Engineer: This site on the Ligilactobacillus minor capsid protein mixes exposed aromatic rings with acidic side chains. How does a helical minibinder cover the rings without stranding the charges?

Target: MIDLEERLQEAITSANLDLPTELYSGYLSGLDTPELRLMLLPGSQTIEEDMVGNKTRQFLAEVRMRDDDESRIQDTLYKIASFLDSEAFNLQSGNSSFTFTDLTITDFPHLIYADEGGKLIYTLDFSLTVDTYANGKD

Starting binder: SEEAELRAKLWEVLKRAVILRRKLKKMRRGEELTEEEREEFLEDLEFVEEVLEENPELLDDWKYEDVAFVLEKAREAAAQ

In silico complex, binder last:
Amino acid sequence: MIDLEERLQEAITSANLDLPTELYSGYLSGLDTPELRLMLLPGSQTIEEDMVGNKTRQFLAEVRMRDDDESRIQDTLYKIASFLDSEAFNLQSGNSSFTFTDLTITDFPHLIYADEGGKLIYTLDFSLTVDTYANGKD
Amino acid sequence: SEEAELRAKLWEVLKRAVILRRKLKKMRRGEELTEEEREEFLEDLEFVEEVLEENPELLDDWKYEDVAFVLEKAREAAAQ
Repeated sequence: MIDLEERLQEAITSANLDLPTELYSGYLSGLDTPELRLMLLPGSQTIEEDMVGNKTRQFLAEVRMRDDDESRIQDTLYKIASFLDSEAFNLQSGNSSFTFTDLTITDFPHLIYADEGGKLIYTLDFSLTVDTYANGKD
Repeated sequence: SEEAELRAKLWEVLKRAVILRRKLKKMRRGEELTEEEREEFLEDLEFVEEVLEENPELLDDWKYEDVAFVLEKAREAAAQ
């Protein structure tokens, strides 16, 4: 089982970004503000595969934030975006299921939803490129 | 308001700096930019440059200090 999402969540949480709420994996519940969620989208694109089945794979990910304070959303997601986009950013698998190659911000934080109650949702979208190995576990 | 317009412009600067960094990364890897990507690169470069020149006090803020570094690298790439 690839532990990419878990390592990503841990990396953001341990980066000392002074986030206003806990970062949890999954979908926004719509019940809380501020609410901050990380999701590694299901599936991946295989970019390259060698003769023994080692692969270069691309995953899509998003960090979404729901809040009624737009400045807090922007500050929070920019801190995360800046951390992810830094040259020093790296991930190490805890079970040798992947080797991290690259992270690219595909969409800068932007508004995707506003309700009549003054709640806003922003999304930060990015891709991760990793190598996986033929002896990977199902 | 004037303050709301400035804040939106500054947010846009941060966005364009990320886009510039992404294209610089492609170029460092030896990848060619398409004609459309090159036009966008130059437009983003000009926008970021103008905003920082008009608001020099931004360089006291770490976010815009990072943007200034990206701008320097983008100028070098555009001069080739």

Analyst: Its first helix lies across target Y78 and F108, and its third also meets Y78. All structures and binding effects here are computed, not measured, and may be mistaken.

Engineer: In the binder's first helix, K15 touches target F108, while K25 bonds to target D102 and the L103 backbone. In its third, W62 and K63 touch target Y78. After K15R, K25Y, W62L and K63Y, is predicted binding up, down or flat?

Analyst: Far down, in the prediction, with no reliable pose. Four simultaneous substitutions obscure the cause.

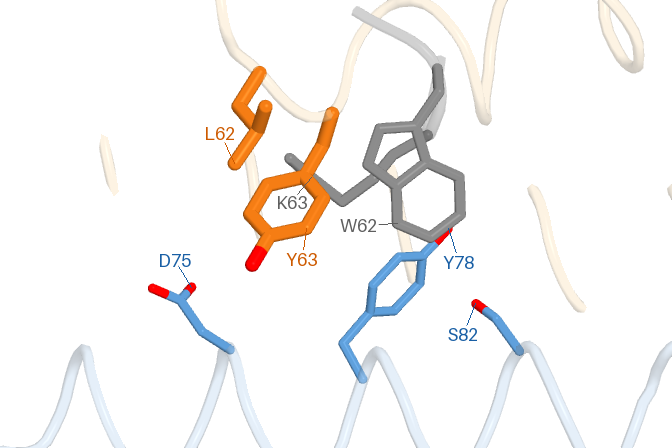
Binder K63Y and W62L near target D75, Y78 and S82, with old side chains gray, new ones orange and target residues blue. In every panel, a dashed line is a polar contact in that particular model; only those that persist from model to model count as bonds in the text.

Engineer: Evaluate V18L with R21M. In the first helix, V18 touches target I105 and F108, and R21 pairs with target D85.

Analyst: Predicted affinity decreases. L18 meets target D85 and F108, M21 has no steady partner, and binder K25 leaves target D102. Lost salt bridges may contribute.

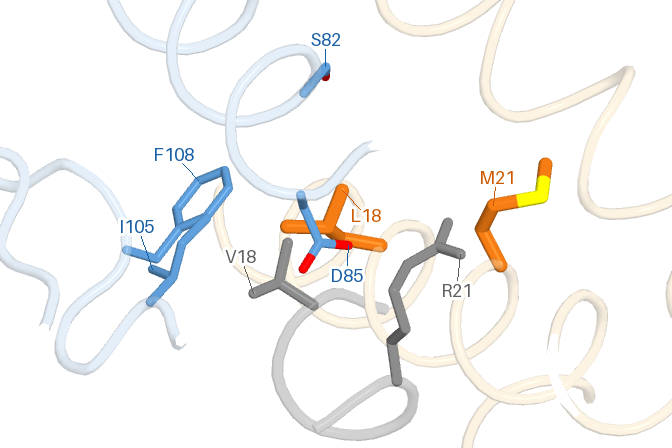
V18L and R21M near target D85, I105 and F108.

Engineer: Is the R21N, R28N, K63V variant expected to be stronger? R21 pairs with target D85, first-helix R28 grazes target E87, and K63 touches target Y78.

Analyst: No, it is predicted to be far weaker, with no trustworthy placement. Removing three positive charges may suit this acidic surface poorly.

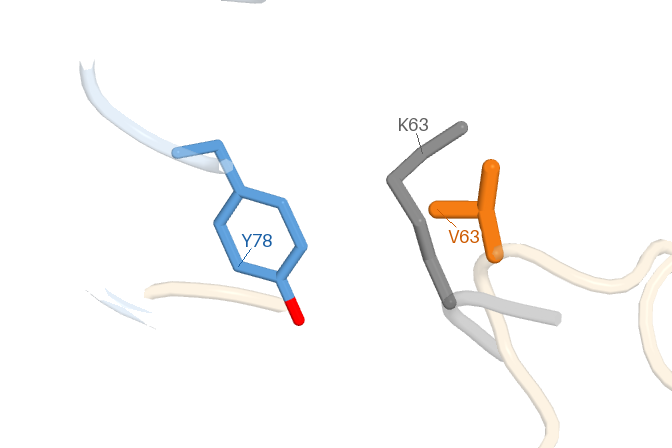
K63V, laid onto the earlier pose, beside target Y78.

Engineer: First-helix I19 has no steady partner, and K63 touches target Y78. With I19G and K63V, does the modelled binder hold differently?

Analyst: Yes, the modelled hold loosens. V63 still meets target Y78, but binder W62 leaves it. G19 contacts nothing, though glycine may destabilize the helix.

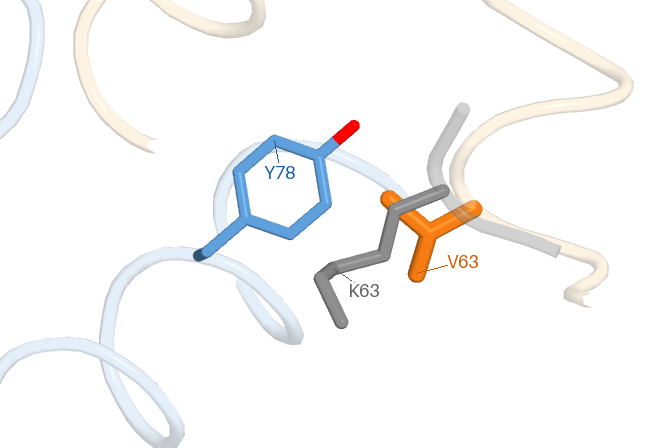
K63V beside target Y78.

Engineer: Describe the effect of R7Q with V18L. First-helix R7 lacks a steady contact, while V18 touches target I105 and F108.

Analyst: Predicted affinity falls. Q7 stays unengaged, L18 trades target I105 for Y78, and binder R21 and R22 lose polar bonds. Both V18L variants disturb neighbors, suggesting leucine fits awkwardly.

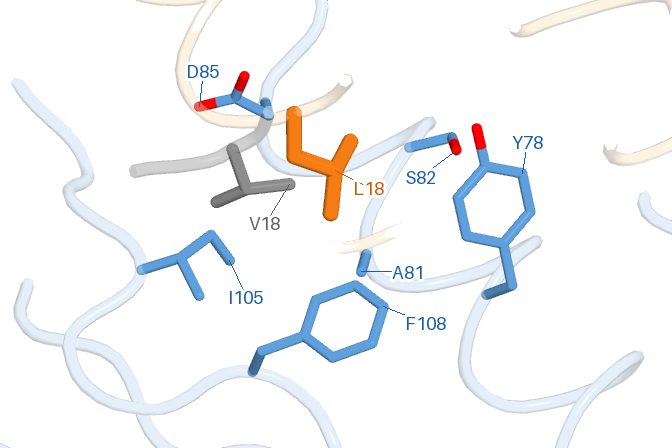
V18L near target Y78, I105 and F108.

Engineer: Is K15L, R22K, R29L predicted to bind more tightly than the running best? Along the first helix, K15 touches target F108, R22 meets target T104 and the I105 backbone, and R29 pairs with target D102.

Analyst: No, computed binding is much weaker, and no dependable pose emerges to explain why.

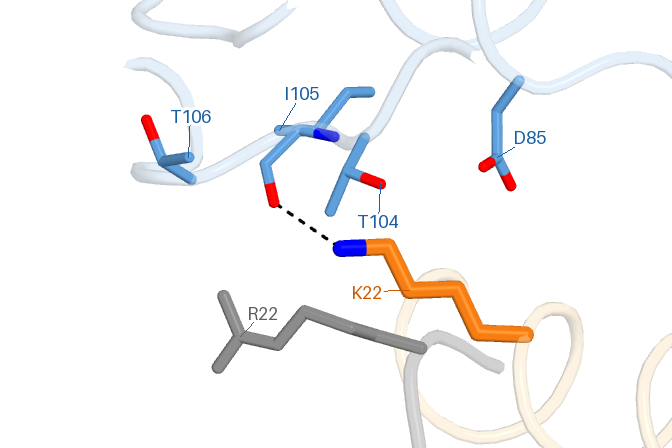
R22K near target T104 and I105.

Engineer: W62 and K63 both rest on target Y78. Up, down or flat after W62E and K63L?

Analyst: Down, as modelled. L63 keeps that contact, but E62 has none, and binder W11 also leaves target Y78. Glutamate probably cannot replace tryptophan's broad packing surface.

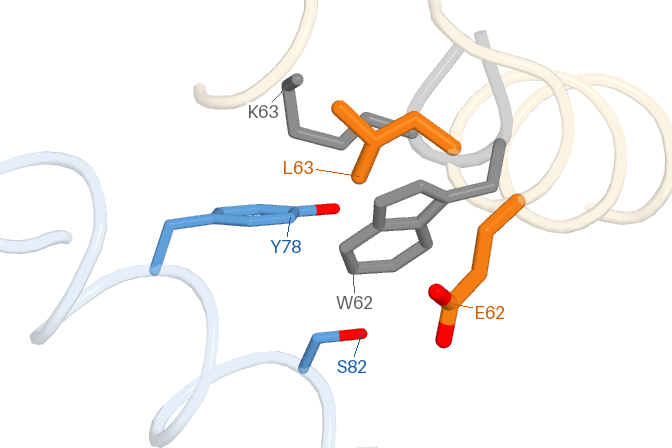
K63L and W62E near target Y78 and S82.

Engineer: Evaluate L14I, R21L, R22Y and K25E. First-helix L14 touches target Y78 and F108. R21, R22 and K25 bond to target D85, I105 and D102, respectively.

Analyst: Predicted affinity decreases, and the binder docks elsewhere. I14 meets target Y27, M39 and L41, Y22 bonds to target D115, and E25 touches target G30 and L31. Losing three cations plausibly disfavors the original site.

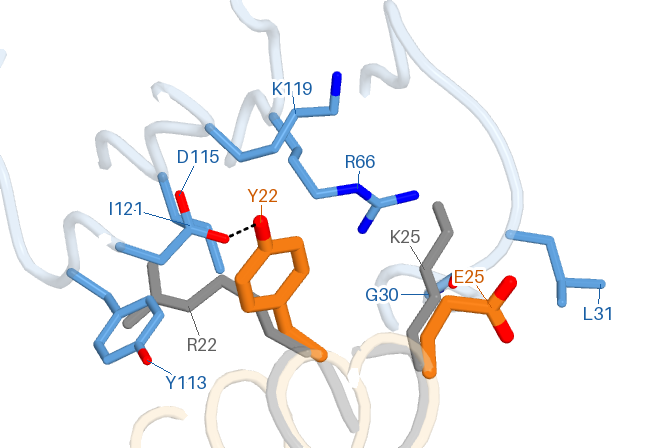
R22Y and K25E near target G30, L31, Y113 and D115, with the old binder laid onto the new pose.

Engineer: Is K15R, R22L, R29N expected to be stronger? K15 touches target F108, R22 meets target T104 and I105, and R29 pairs with target D102.

Analyst: Yes, it is predicted to be stronger and becomes the running best, carrying all three forward. R15 keeps target F108, L22 keeps T104, and N29 has no partner. Arginine may stack better on the ring, but these contacts don't explain the gain.

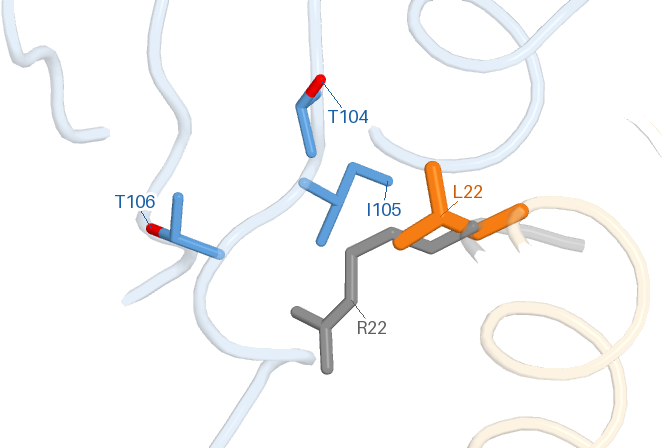
R22L near target T104 and I105.

Engineer: L14 touches target Y78 and F108, R15 touches F108, and W62 now covers target Y78, K79 and S82. Do L14I, R15G and W62L change the modelled hold?

Analyst: Yes, it weakens sharply in the prediction, leaving no reliable pose. All three alter packing against the target's rings, a likely cause.

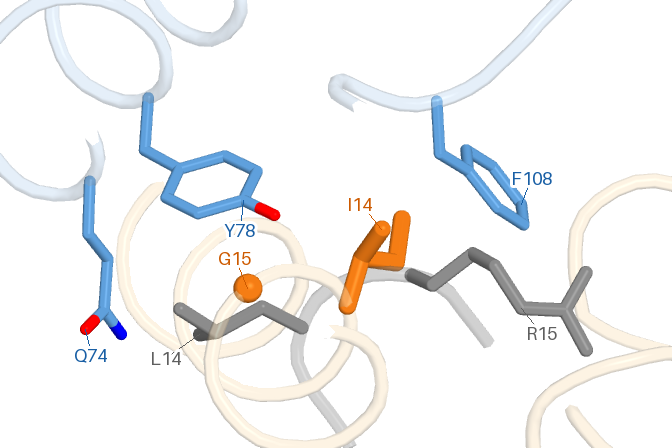
L14I and R15G near target Q74, Y78 and F108.

Engineer: Describe the effect of R15K with V18I. Both old residues touch target F108, and V18 also meets target I105.

Analyst: Predicted affinity falls steeply. Both replacements keep those partners, while binder W62 loses target S82. The contacts hardly account for so large a drop.

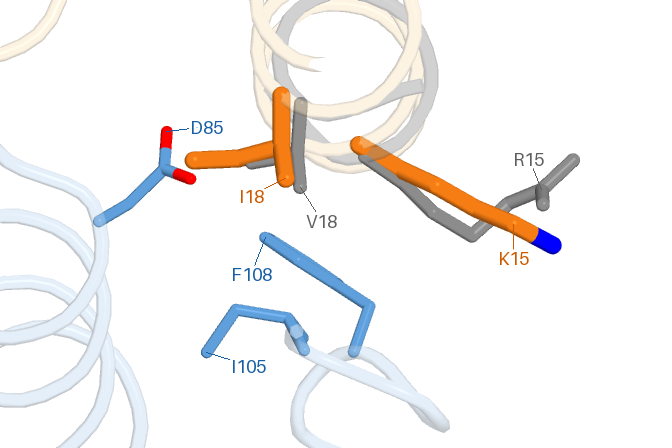
V18I and R15K near target I105 and F108.

Engineer: Is R15M, R28K, W62D expected to bind more tightly than the running best? R15 touches target F108, R28 now pairs with target E87, and W62 covers target Y78, K79 and S82.

Analyst: No, modelled binding is far weaker, with the placement uncertain. Losing tryptophan's packing may contribute, though nothing isolates it.

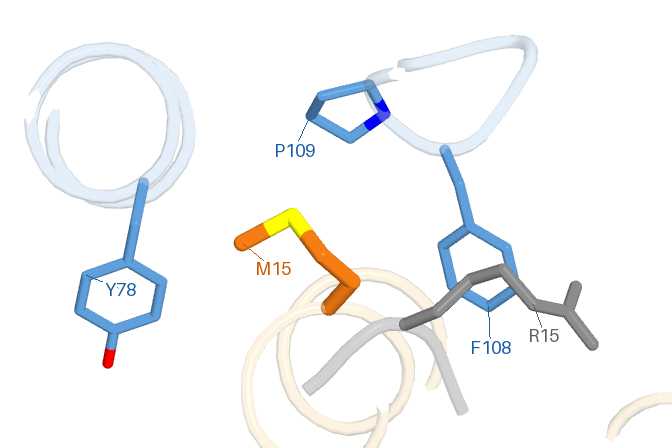
R15M near target Y78, F108 and P109.

Engineer: L14 touches target Y78 and F108, and R21 pairs with target D85. Up, down or flat after L14M and R21H?

Analyst: Far down, as predicted, and the pose changes. M14 still meets both rings, but H21 has no partner. Either methionine's different shape or the missing salt bridge could contribute.

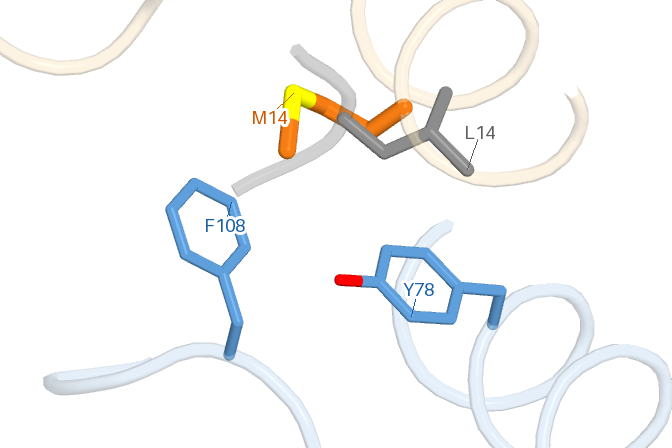
L14M beside target Y78 and F108.

Engineer: Evaluate L22R with R28Y. L22 touches target T104, and R28 pairs with target E87.

Analyst: Predicted affinity decreases greatly, without a credible pose. Tyrosine cannot form that salt bridge, although restoring R22 may also matter.

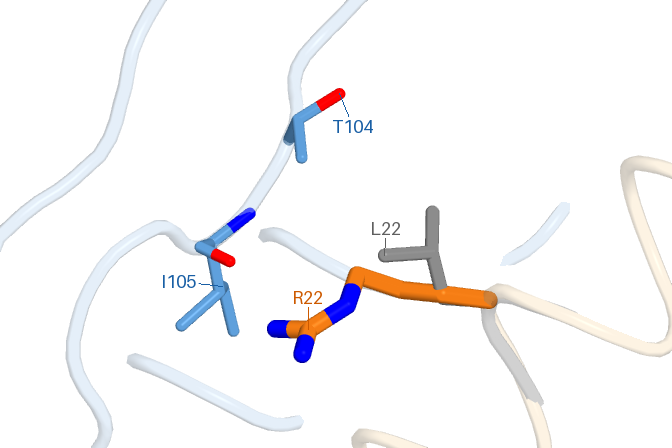
L22R, laid onto the earlier pose, near target T104 and I105.

Engineer: Is L10K with K63V predicted to be stronger? First-helix L10 has no steady contact, and K63 touches target Y78.

Analyst: Yes, it is computed to be stronger, and both enter the running best. The pose shifts. K10 hydrogen-bonds to target S71, touches Q74 and pairs with D75. V63 lies against target D75, Y78 and K79, and binder R7 pairs with target E70. K63V also appeared in variants predicted to be weaker, so K10's polar bonds are the likelier help, though unproven.

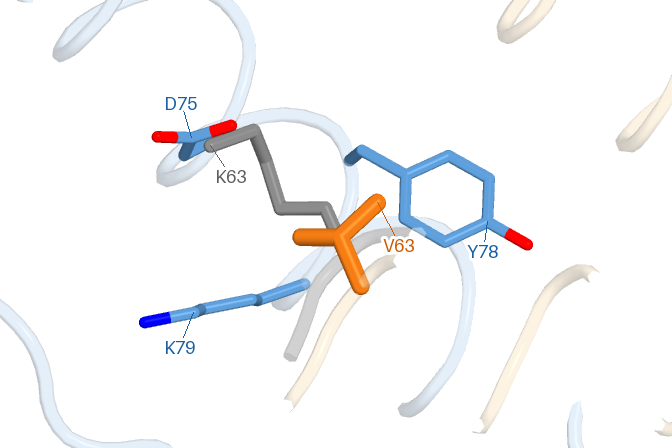
K63V near target D75, Y78 and K79, with the old binder laid onto the new pose.

Engineer: Do R7Q, W11Y, L14R and R15K change the computed hold? R7 pairs with target E70. First-helix W11 hydrogen-bonds to target E70 and Y122 amid I73, Q74, F108 and P109. L14 and R15 both touch target F108.

Analyst: Yes, the predicted hold is far weaker, with no reliable placement. Shrinking the tryptophan and putting charge into the hydrophobic center could both hurt.

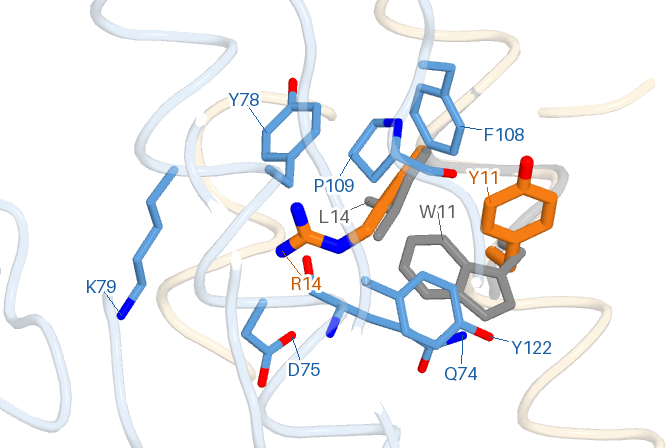
W11Y and L14R, laid onto the earlier pose, near target Y78, F108, P109 and Y122.

Engineer: Describe the effect of L22D with D60N. L22 now grazes target D85. D60, in a binder loop, pairs with target K79 but sits near like-charged D75.

Analyst: Predicted affinity falls sharply, and the pose is unresolved. D22 may repel target D85, while N60 gives up a salt bridge.

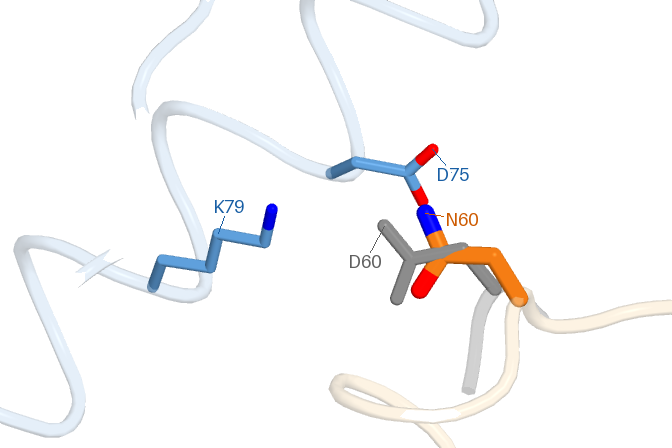
D60N, laid onto the earlier pose, near target D75 and K79.

Engineer: Is A17V, R21M, L22Q, N29R predicted to bind more tightly than the running best? First-helix A17 touches target Y78. R21 hydrogen-bonds to target Y78 and S82 and touches D85, L22 grazes D85, and N29 is unengaged.

Analyst: Yes, tighter binding is predicted, and all four are kept. V17 touches target Y78, M21 touches S82, Q22 hydrogen-bonds to the I105 backbone, and R29 pairs with D102. Binder K25 now bridges to target D85, perhaps making R21M tolerable here. No single substitution can take the credit.

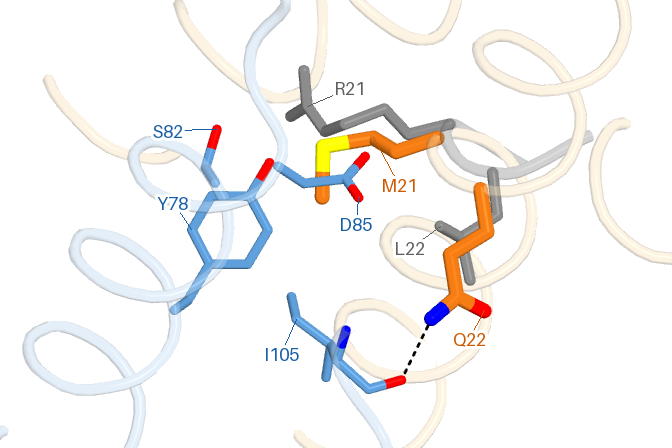
R21M and L22Q near target Y78, S82, D85 and I105.

Engineer: Which design is best overall?

Analyst: That one, with a confidently modelled interface and far better predicted binding than the start.

Final binder: SEEAELRAKKWEVLRRVVILMQKLKKMRRGEELTEEEREEFLEDLEFVEEVLEENPELLDDWVYEDVAFVLEKAREAAAQ

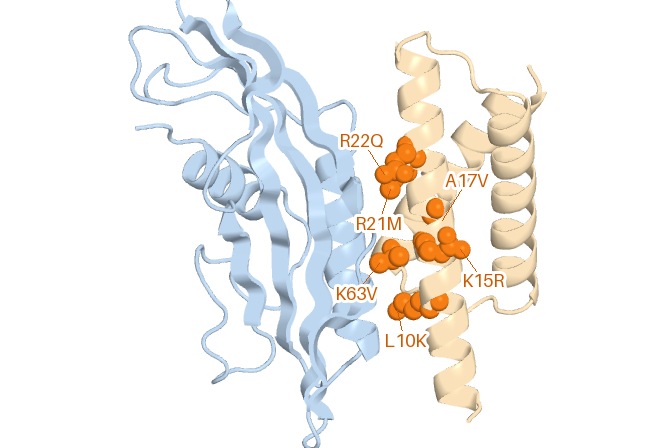
The final complex, with the target pale blue, the binder pale orange and side chains differing from the start as orange spheres.

Engineer: What does this target want from a binder?

Analyst: The predictions favor a hydrophobic center edged with positive charge. Binder W11 packs among target I73, F108, P109 and Y122, while L14, V17, V18 and V63 cover target Y78. Arginine at binder position 15 rests on target F108, and tryptophan at 62 adds packing at K79.

Around them, binder R7 and K10 pair with target E70 and D75, and binder K25, R28 and R29 with target D85, E87 and D102. Binder Q22 supplies a hydrogen bond to the target's backbone.

The predictions disfavor larger side chains at binder position 18, acids at 22 or 25, and replacing L14, R15, R28 or W62. Every variant combines substitutions, so these preferences remain inferences, and R21M and K63V show that the same substitution can appear in both gains and losses.